The binder covers a patch where several short stretches of helix meet glycine-containing loops on its target, a C_GCAxxG_C_C family protein from Eubacteriales, possibly just one domain of it. The binder is an 80-residue helical miniprotein that lays its third helix across this surface. Structures and binding effects here all come from a prediction model, so they are presumably sensible guesses, but none is a measurement.

Target sequence: MSKVEQALKCFEDGFSCSQAVFATYAKDLGMDYETALKVSQAFGGGMGGMQGECGVVTGAYMVISLIHGRTRAEDSEARLTTFRLVKEFSERFKKVYGTTVCKELLEGKSGSHYDMCADYVKNACLILEAILKEENKETK

Starting binder: DDDDQDKNAKEAYKTSKKILKKAKKKGIKGKKGRTIRRLFREIRKWYRLFRYYYRRGDALQFDAFMNIERLAHKLKKAYN

Predicted structure:
């Protein structure tokens, strides 16, 4: 089962979009699955249901942080790499959807908002995987 | 929009109720029948919560709305 399929199943099971994206990748990056679900829950529904930044976007940012984030305040390389990849994710997501904000993604749309959010989960995973693959090639 | 969520939540609830009525008329029994009835009870609970939060302008209305749509999707799948 691909990561995309696992994330979509997690979302279908009733977890937030942020949990679906983050926990799916985090469990294979050394983080306990239950902990990954807890940490990411607050970002669901665009952060606490307020329809701010989309949970698939913040979920992807958390994956980037887990891989590249600094653990020493003076580690400028880790800090800048993390911010660069976050910006790249945001730019690619905006290129597809025009915005990263939950409310803007869904406003004025006809049809199932649940199905739309499932599509956001899928494409966030694909964008994330592309960015991580490209970064791994560059650092070899 | 809040108004779009209210319209869509109501429509999802009404459609789910129609599906339950169709399932009863067809005599659907066993695990499939139990699943359809359980999912509708969950949808009804979330619809009540949605109305509660919606009247108060509470951000949790969106959470309730998304649960209604998710469960309505599952109910339709279980029926078909």
């Amino acid at each position: 089962m691909s990561k995309v399929e696992q994330a979509l199943k997690c979302f279908e099971d009733g977890f937030s979009c942020s949990q679906a994206v983050f926990a799916t990748y985090a469990k294979d990056l050394g983080m306990d699955y239950e902990t990954a679900l807890k940490v990411s829950q607050a970002f669901g529904g665009g952060m606490g249901g307020m329809q701010g930044e989309c949970g698939v976007v913040t979920g992807a940012y958390m994956v980037i942080s887990l891989i590249h984030g600094r653990t020493r305040a003076e580690d400028s390389e880790a800090r800048l790499t993390t911010f660069r990849l976050v910006k790249e994710f945001s730019e690619r997501f905006k290129k597809v959807y025009g915005t990263t904000v939950c409310k803007e993604l869904l406003e004025g749309k006809s049809g199932s908002h649940y199905d739309m959010c499932a599509d956001y989960v899928k494409n966030a995973c694909l964008i994330l995987e592309a960015i991580l693959k490209e970064e791994n090639k560059e650092t070899k | 929009d809040d108004d779009d969520q209210d319209k869509n939540a109501k429509e999802a609830y009404k459609t789910s109720k129609k599906i339950l009525k169709k399932a009863k008329k067809k005599g659907i029994k066993g695990k499939k029948g139990r699943t359809i009835r359980r999912l509708f009870r969950e949808i009804r609970k979330w619809y009540r919560l949605f109305r509660y939060y919606y009247r108060r302008g509470d951000a949790l209305q969106f959470d309730a709305f998304m649960n209604i749509e998710r469960l309505a999707h599952k109910l339709k799948k279980a029926y078909n």

Every substitution is made in the binder, on the working design, meaning the best one so far. The starting binder is the first working design.

## Design 1

What do Q5L and N8A do in the first helix?

They are expected to hurt binding. Gln5 hydrogen-bonds to the target's Gln51, and Asn8 grazes its Gly111 and His113. Neither nonpolar replacement keeps a steady contact, which may explain the decline. Both are dropped.

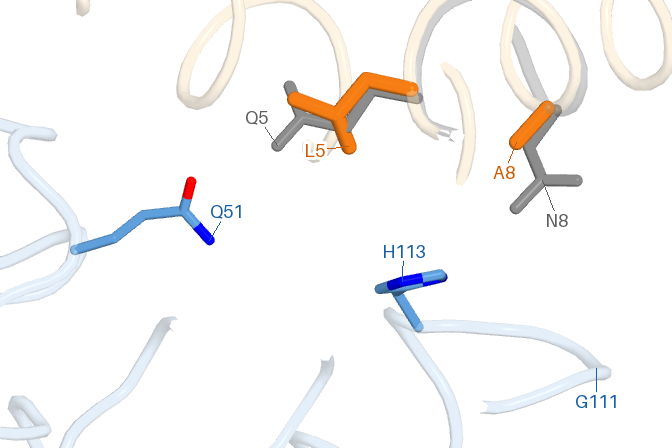
Q5L and N8A near target Gln51, Gly111 and His113, with old side chains in gray, new ones in orange and target residues in blue. Only one of the repeated predictions is pictured each time, with dashes for its possible hydrogen bonds; the text counts only contacts that most of the models share.

## Design 2

How do F62L and E69F fare in the third helix?

The pair underperforms badly in silico, with no reliable bound arrangement. Phe62 normally rests against the target's Gly45, Gln51, Cys102 and Leu106, while Glu69 hydrogen-bonds to the backbone of its His113 and Tyr114. Leucine offers less surface, and a phenylalanine side chain cannot make those bonds, so either could be responsible.

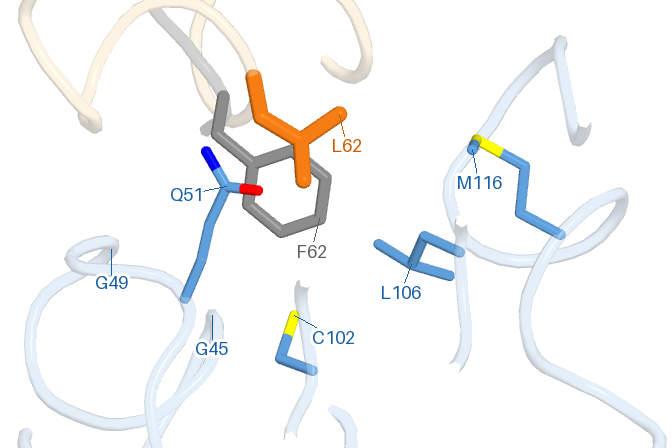
F62L beside target Gly45, Gln51, Cys102 and Leu106.

## Design 3

What about F62E with E69D?

Binding is predicted to diminish sharply, and the model cannot place the binder with confidence. Glutamate would bring a charge into the largely nonpolar site of Phe62. Aspartate keeps the charge of Glu69 but has less reach toward the target's backbone.

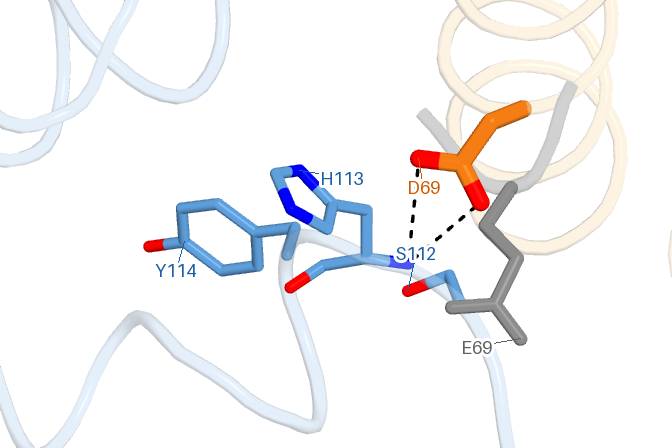
E69D beside target Ser112, His113 and Tyr114.

## Design 4

What follows from D4S, F62H and E69R?

They are expected to hurt greatly, leaving the docking uncertain. Asp4 only brushes the target's Gly108, so the other sites are likelier causes. Histidine is smaller and more polar than Phe62, and arginine donates hydrogen bonds where Glu69 accepts them.

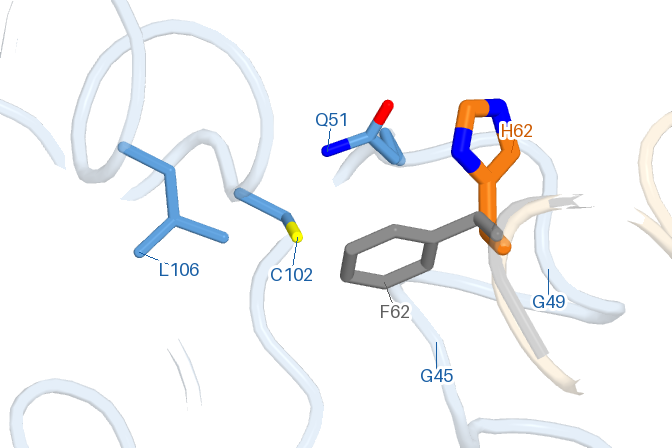
F62H near target Gly45, Gln51, Cys102 and Leu106, with the variant laid onto the working design's pose.

## Design 5

How does the binder respond to D1E, Q5M and K74A?

It underperforms in silico. Asp1 has no steady contact, whereas Glu1 comes near the target's Glu107, a like charge. Met5 trades the hydrogen bond to target Gln51 for a faint touch, and Ala74 loses the contact of Lys74 with target Glu12. Any of these may contribute.

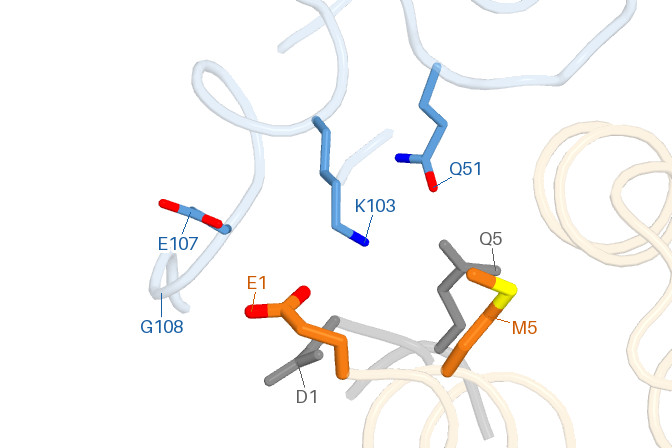
D1E and Q5M near target Gln51 and Glu107.

## Design 6

And if Q5M comes with D4N and K74I?

Predicted binding is about unchanged, so the working design stays. Asn4 skims the target's Gly108 as Asp4 does, while Met5 and Ile74 only graze its Gln51 and Glu12. Losing the Gln5 hydrogen bond thus seems tolerable in this combination, suggesting that it is not the whole explanation for designs 1 and 5.

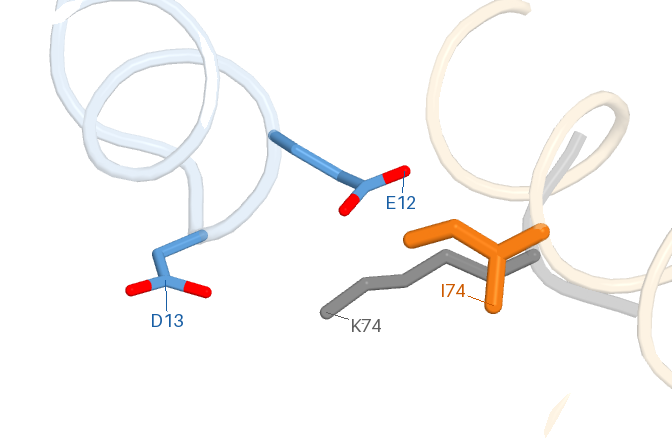
K74I beside target Glu12 and Asp13.

## Design 7

What comes of F65L and R70K?

This design falls far behind in silico and has no dependable placement. Phe65 lies against the target's His113, and Arg70 against its Glu12, Gly14 and Tyr114. The replacements keep hydrophobicity and charge, respectively, but each lacks a broad, flat group, so shape may matter at one or both sites.

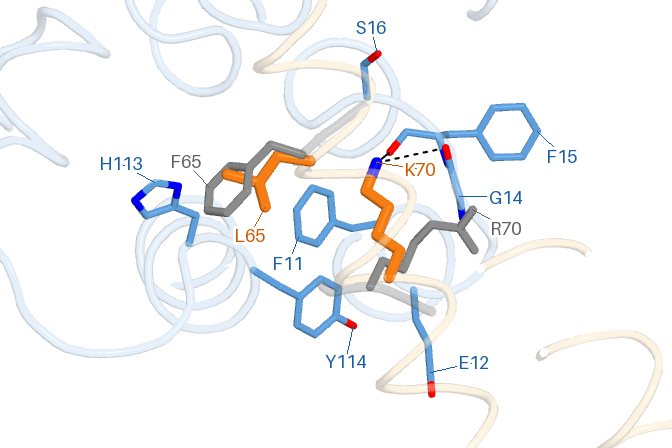
R70K and F65L near target Glu12, Gly14, His113 and Tyr114.

## Design 8

What is the effect of L20A, A59P and F62N?

A steep loss of binding is predicted, with no convincing complex. Leu20 has no steady target contact but may support the fold. Proline could distort the helix where Ala59 meets the target's Met50, and the small, polar asparagine is an unlikely stand-in for the Phe62 ring.

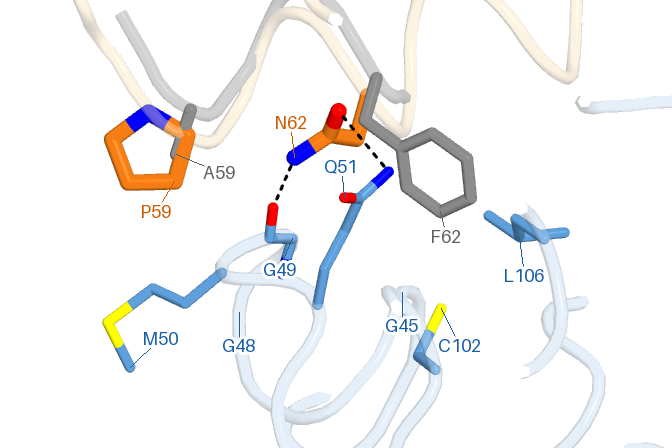
F62N and A59P near target Met50, Gln51, Cys102 and Leu106.

## Design 9

How do F62M, E69D and H73Y work together?

They are expected to hurt severely, and the binder's position becomes uncertain. Methionine is hydrophobic but lacks the flat face of Phe62. Aspartate shortens position 69, and tyrosine adds bulk where His73 meets the target's Tyr114. Their effects cannot be separated.

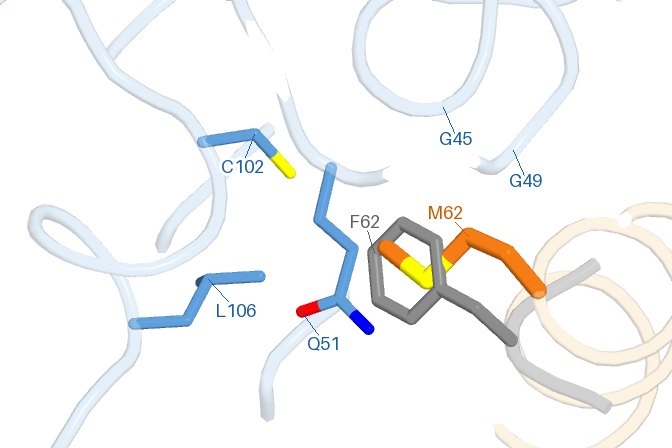
F62M beside target Gly45, Gln51, Cys102 and Leu106.

## Design 10

What happens with the charge reversals K74E and K77E?

They are predicted to diminish binding greatly, and no trustworthy pose emerges. Lys74 leans on the target's Glu12, and Lys77 forms a salt bridge with it. Glutamates here would remove that attraction and probably repel the same residue.

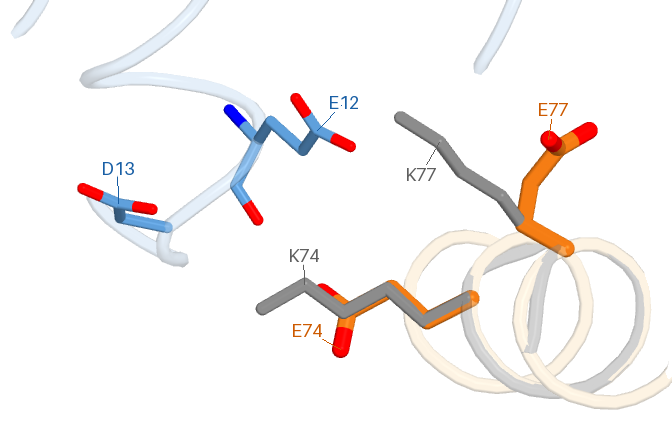
K74E and K77E near target Glu12 and Asp13, with the variant laid onto the working design's pose.

## Design 11

Where does F62L with E69Q leave the binder?

It underperforms by a wide margin in silico, again without a credible placement. Glutamine preserves the length of Glu69 but, being neutral, should attract the target's backbone NH groups less strongly. Leucine again removes the Phe62 ring, so neither substitution can be singled out.

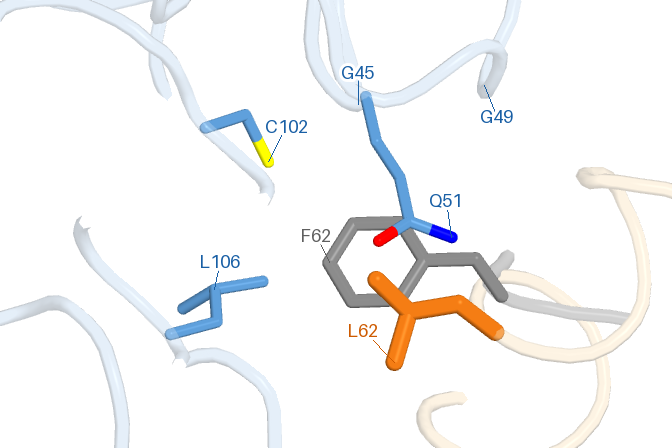
F62L near target Gly45, Gln51, Cys102 and Leu106.

## Design 12

What do D1S, N8L and A59V bring?

Together they outperform the working design in silico, and all are carried forward. Ser1 gains a backbone hydrogen bond to the target's Glu107, which Asp1 lacks. Leu8 settles against target His113, which Asn8 only grazes, and Val59 keeps the contact with target Met50 using a larger nonpolar group. Better packing and one less negative charge may outweigh a drawback: the binder's Asp4 now sits near Glu107.

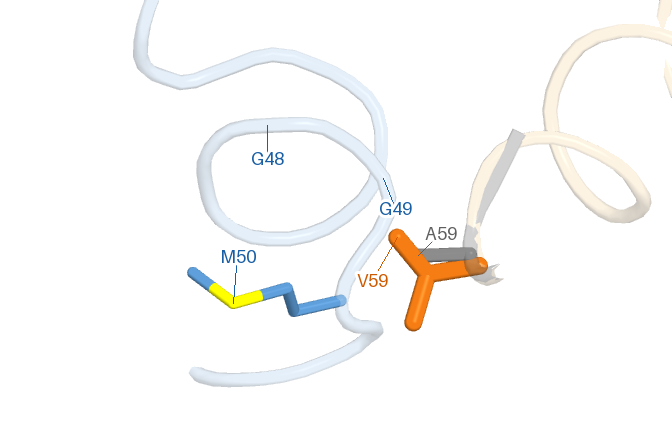
A59V beside target Gly48, Gly49 and Met50.

## Design 13

How does the new working design take Q5N, E69D and K77R?

The set is expected to hurt and is dropped. Asp69 keeps the backbone hydrogen bonds to the target's His113 and Tyr114 and adds one to its Ser112, while Arg77 preserves the salt bridge to its Glu12. However, Asn5 loses the bond to target Gln51, and the binder's Leu8 and Met66 slip off His113 and Tyr114, respectively, perhaps explaining the decline. Since Asp69 can dock here, suspicion in designs 3 and 9 leans toward the loss of Phe62.

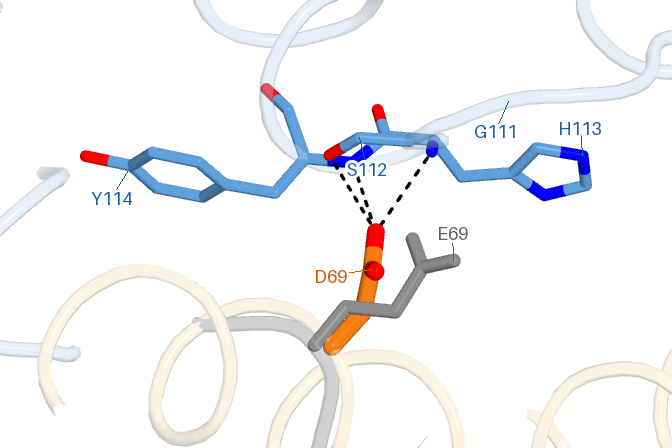
E69D near target Ser112, His113 and Tyr114.

## Design 14

What do I43A, in the second helix, and K76R, in the third, change?

They are predicted to boost binding, and both join the working design. Neither position has a steady target contact before or after. Elsewhere, the binder's His73 gains packing and a hydrogen bond with the target's Glu12, while Lys74 loses a bond to that residue's backbone. The helices may settle differently, but the contacts do not reveal which substitution matters.

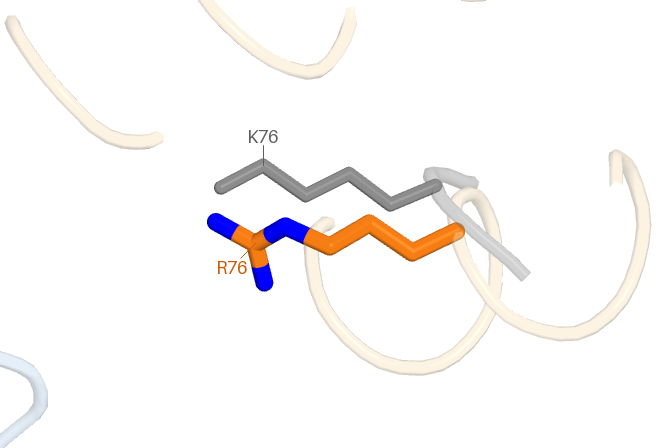
K76R, with no target residue close enough to be drawn.

## Design 15

What results from pairing F62L with H73E?

Binding is expected to suffer heavily, and the model finds no firm placement. Besides losing the Phe62 ring, the binder gives up His73, which hydrogen-bonds to the target's Glu12 and rests on its Tyr114. A glutamate there would probably repel Glu12.

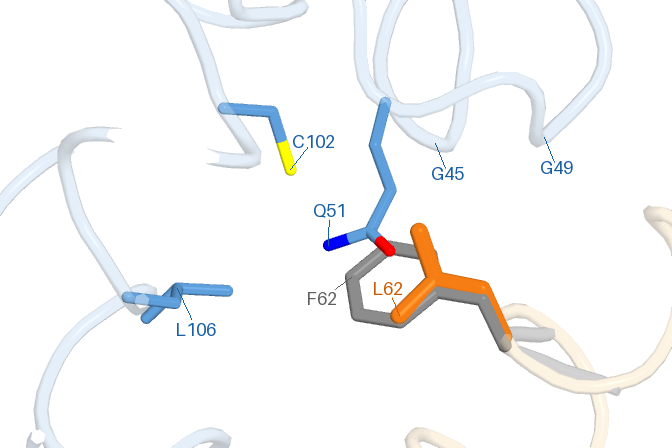
F62L near target Gly45, Gln51, Cys102 and Leu106, with the variant laid onto the working design's pose.

## Design 16

How do L8P, R70Y and K77Q play out?

The design underperforms markedly in silico. Pro8, a likely helix breaker, loses the contact of Leu8 with the target's His113. Tyr70 keeps the packing of Arg70 and extends its backbone hydrogen bonding from target Glu12 to Asp13 and Gly14. Gln77 reduces the Glu12 salt bridge to a hydrogen bond, though the binder's Lys74 gains a bridge.

Elsewhere, the binder's Gln5 loses target Gln51, its Met66 leaves target Tyr114 and Cys117, and its Asp3 nears the like-charged target Glu107. These scattered costs seem to outweigh the new bonds.

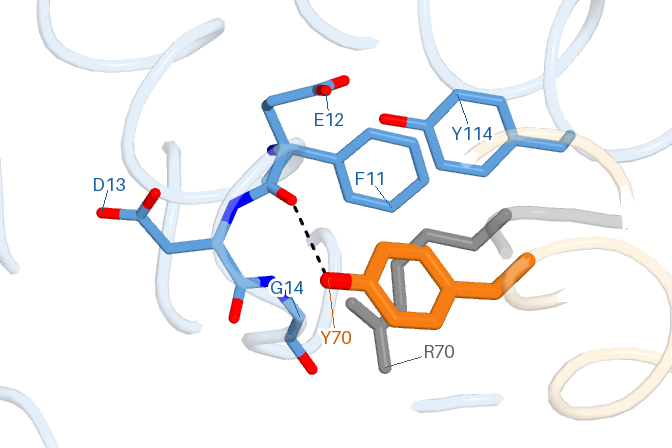
R70Y beside target Glu12, Asp13, Gly14 and Tyr114.

## Design 17

What is the outcome of L8Y, R70I and K74R?

They are predicted to diminish binding greatly and are not kept. Tyr8 stays on the target's His113, adding contact with its Ser110 and a hydrogen bond to its Lys109 backbone. Arg74 lies against target Glu12 as Lys74 does. Ile70 touches target Phe11 and Tyr114 but gives up the contacts of Arg70 with Glu12 and Gly14.

The binder's Lys77 gains packing on Glu12, while its Met66 and Glu69 lose packing on target Tyr114 and Ser112. A poorer fit along the third helix is a plausible cause.

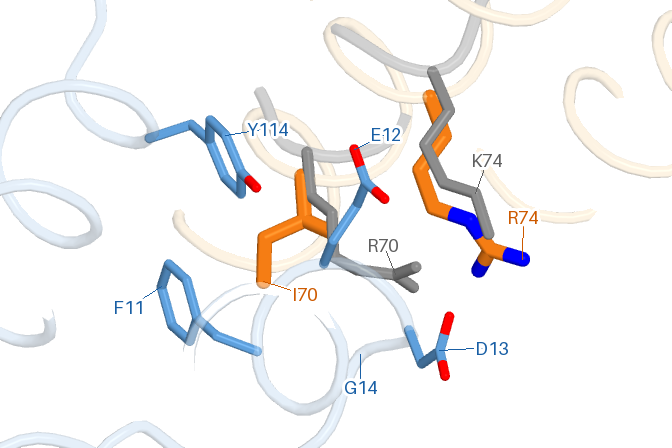
R70I and K74R near target Phe11, Glu12, Gly14 and Tyr114.

## The overall result

Design 14 is the best, carrying D1S, N8L, I43A, A59V and K76R. It far outperforms the start in silico, with a confidently predicted interface.

Final binder: SDDDQDKLAKEAYKTSKKILKKAKKKGIKGKKGRTIRRLFREARKWYRLFRYYYRRGDVLQFDAFMNIERLAHKLRKAYN

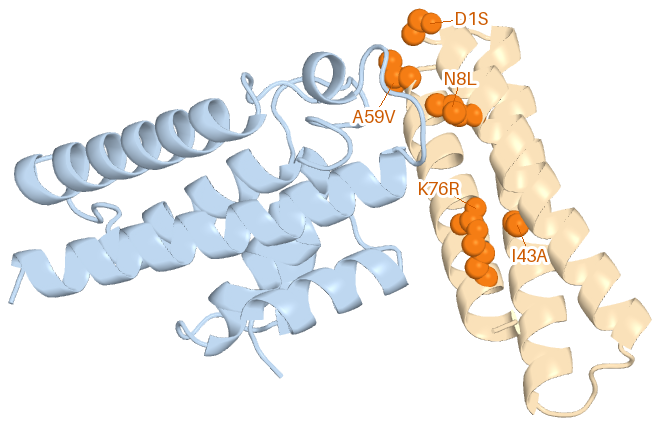
The whole final complex, with the target in pale blue, the binder in pale orange and side chains that differ from the start as orange spheres.

The predictions favor a third helix that lays Phe62 against the target's Gly45, Gln51, Cys102 and Leu106. Every design replacing this ring loses its reliable placement, though always alongside other substitutions. Nonpolar side chains at binder positions 59, 65 and 66 cover target Met50, His113, Tyr114 and Cys117, while Glu69 supplies an acceptor for the backbone of His113 and Tyr114.

Around the target's Glu12, the predictions favor positive charges and hydrogen-bond donors: the binder's Arg70, His73, Lys74 and Lys77, with some latitude at 74. In the first helix, the favored combination has Leu8 on target His113 and the more dispensable Gln5 bonded to target Gln51. The models argue against acidic side chains facing Glu12, added negative charge near target Glu107, prolines in the contacting helices, and new contacts that come at the expense of the third helix's packing.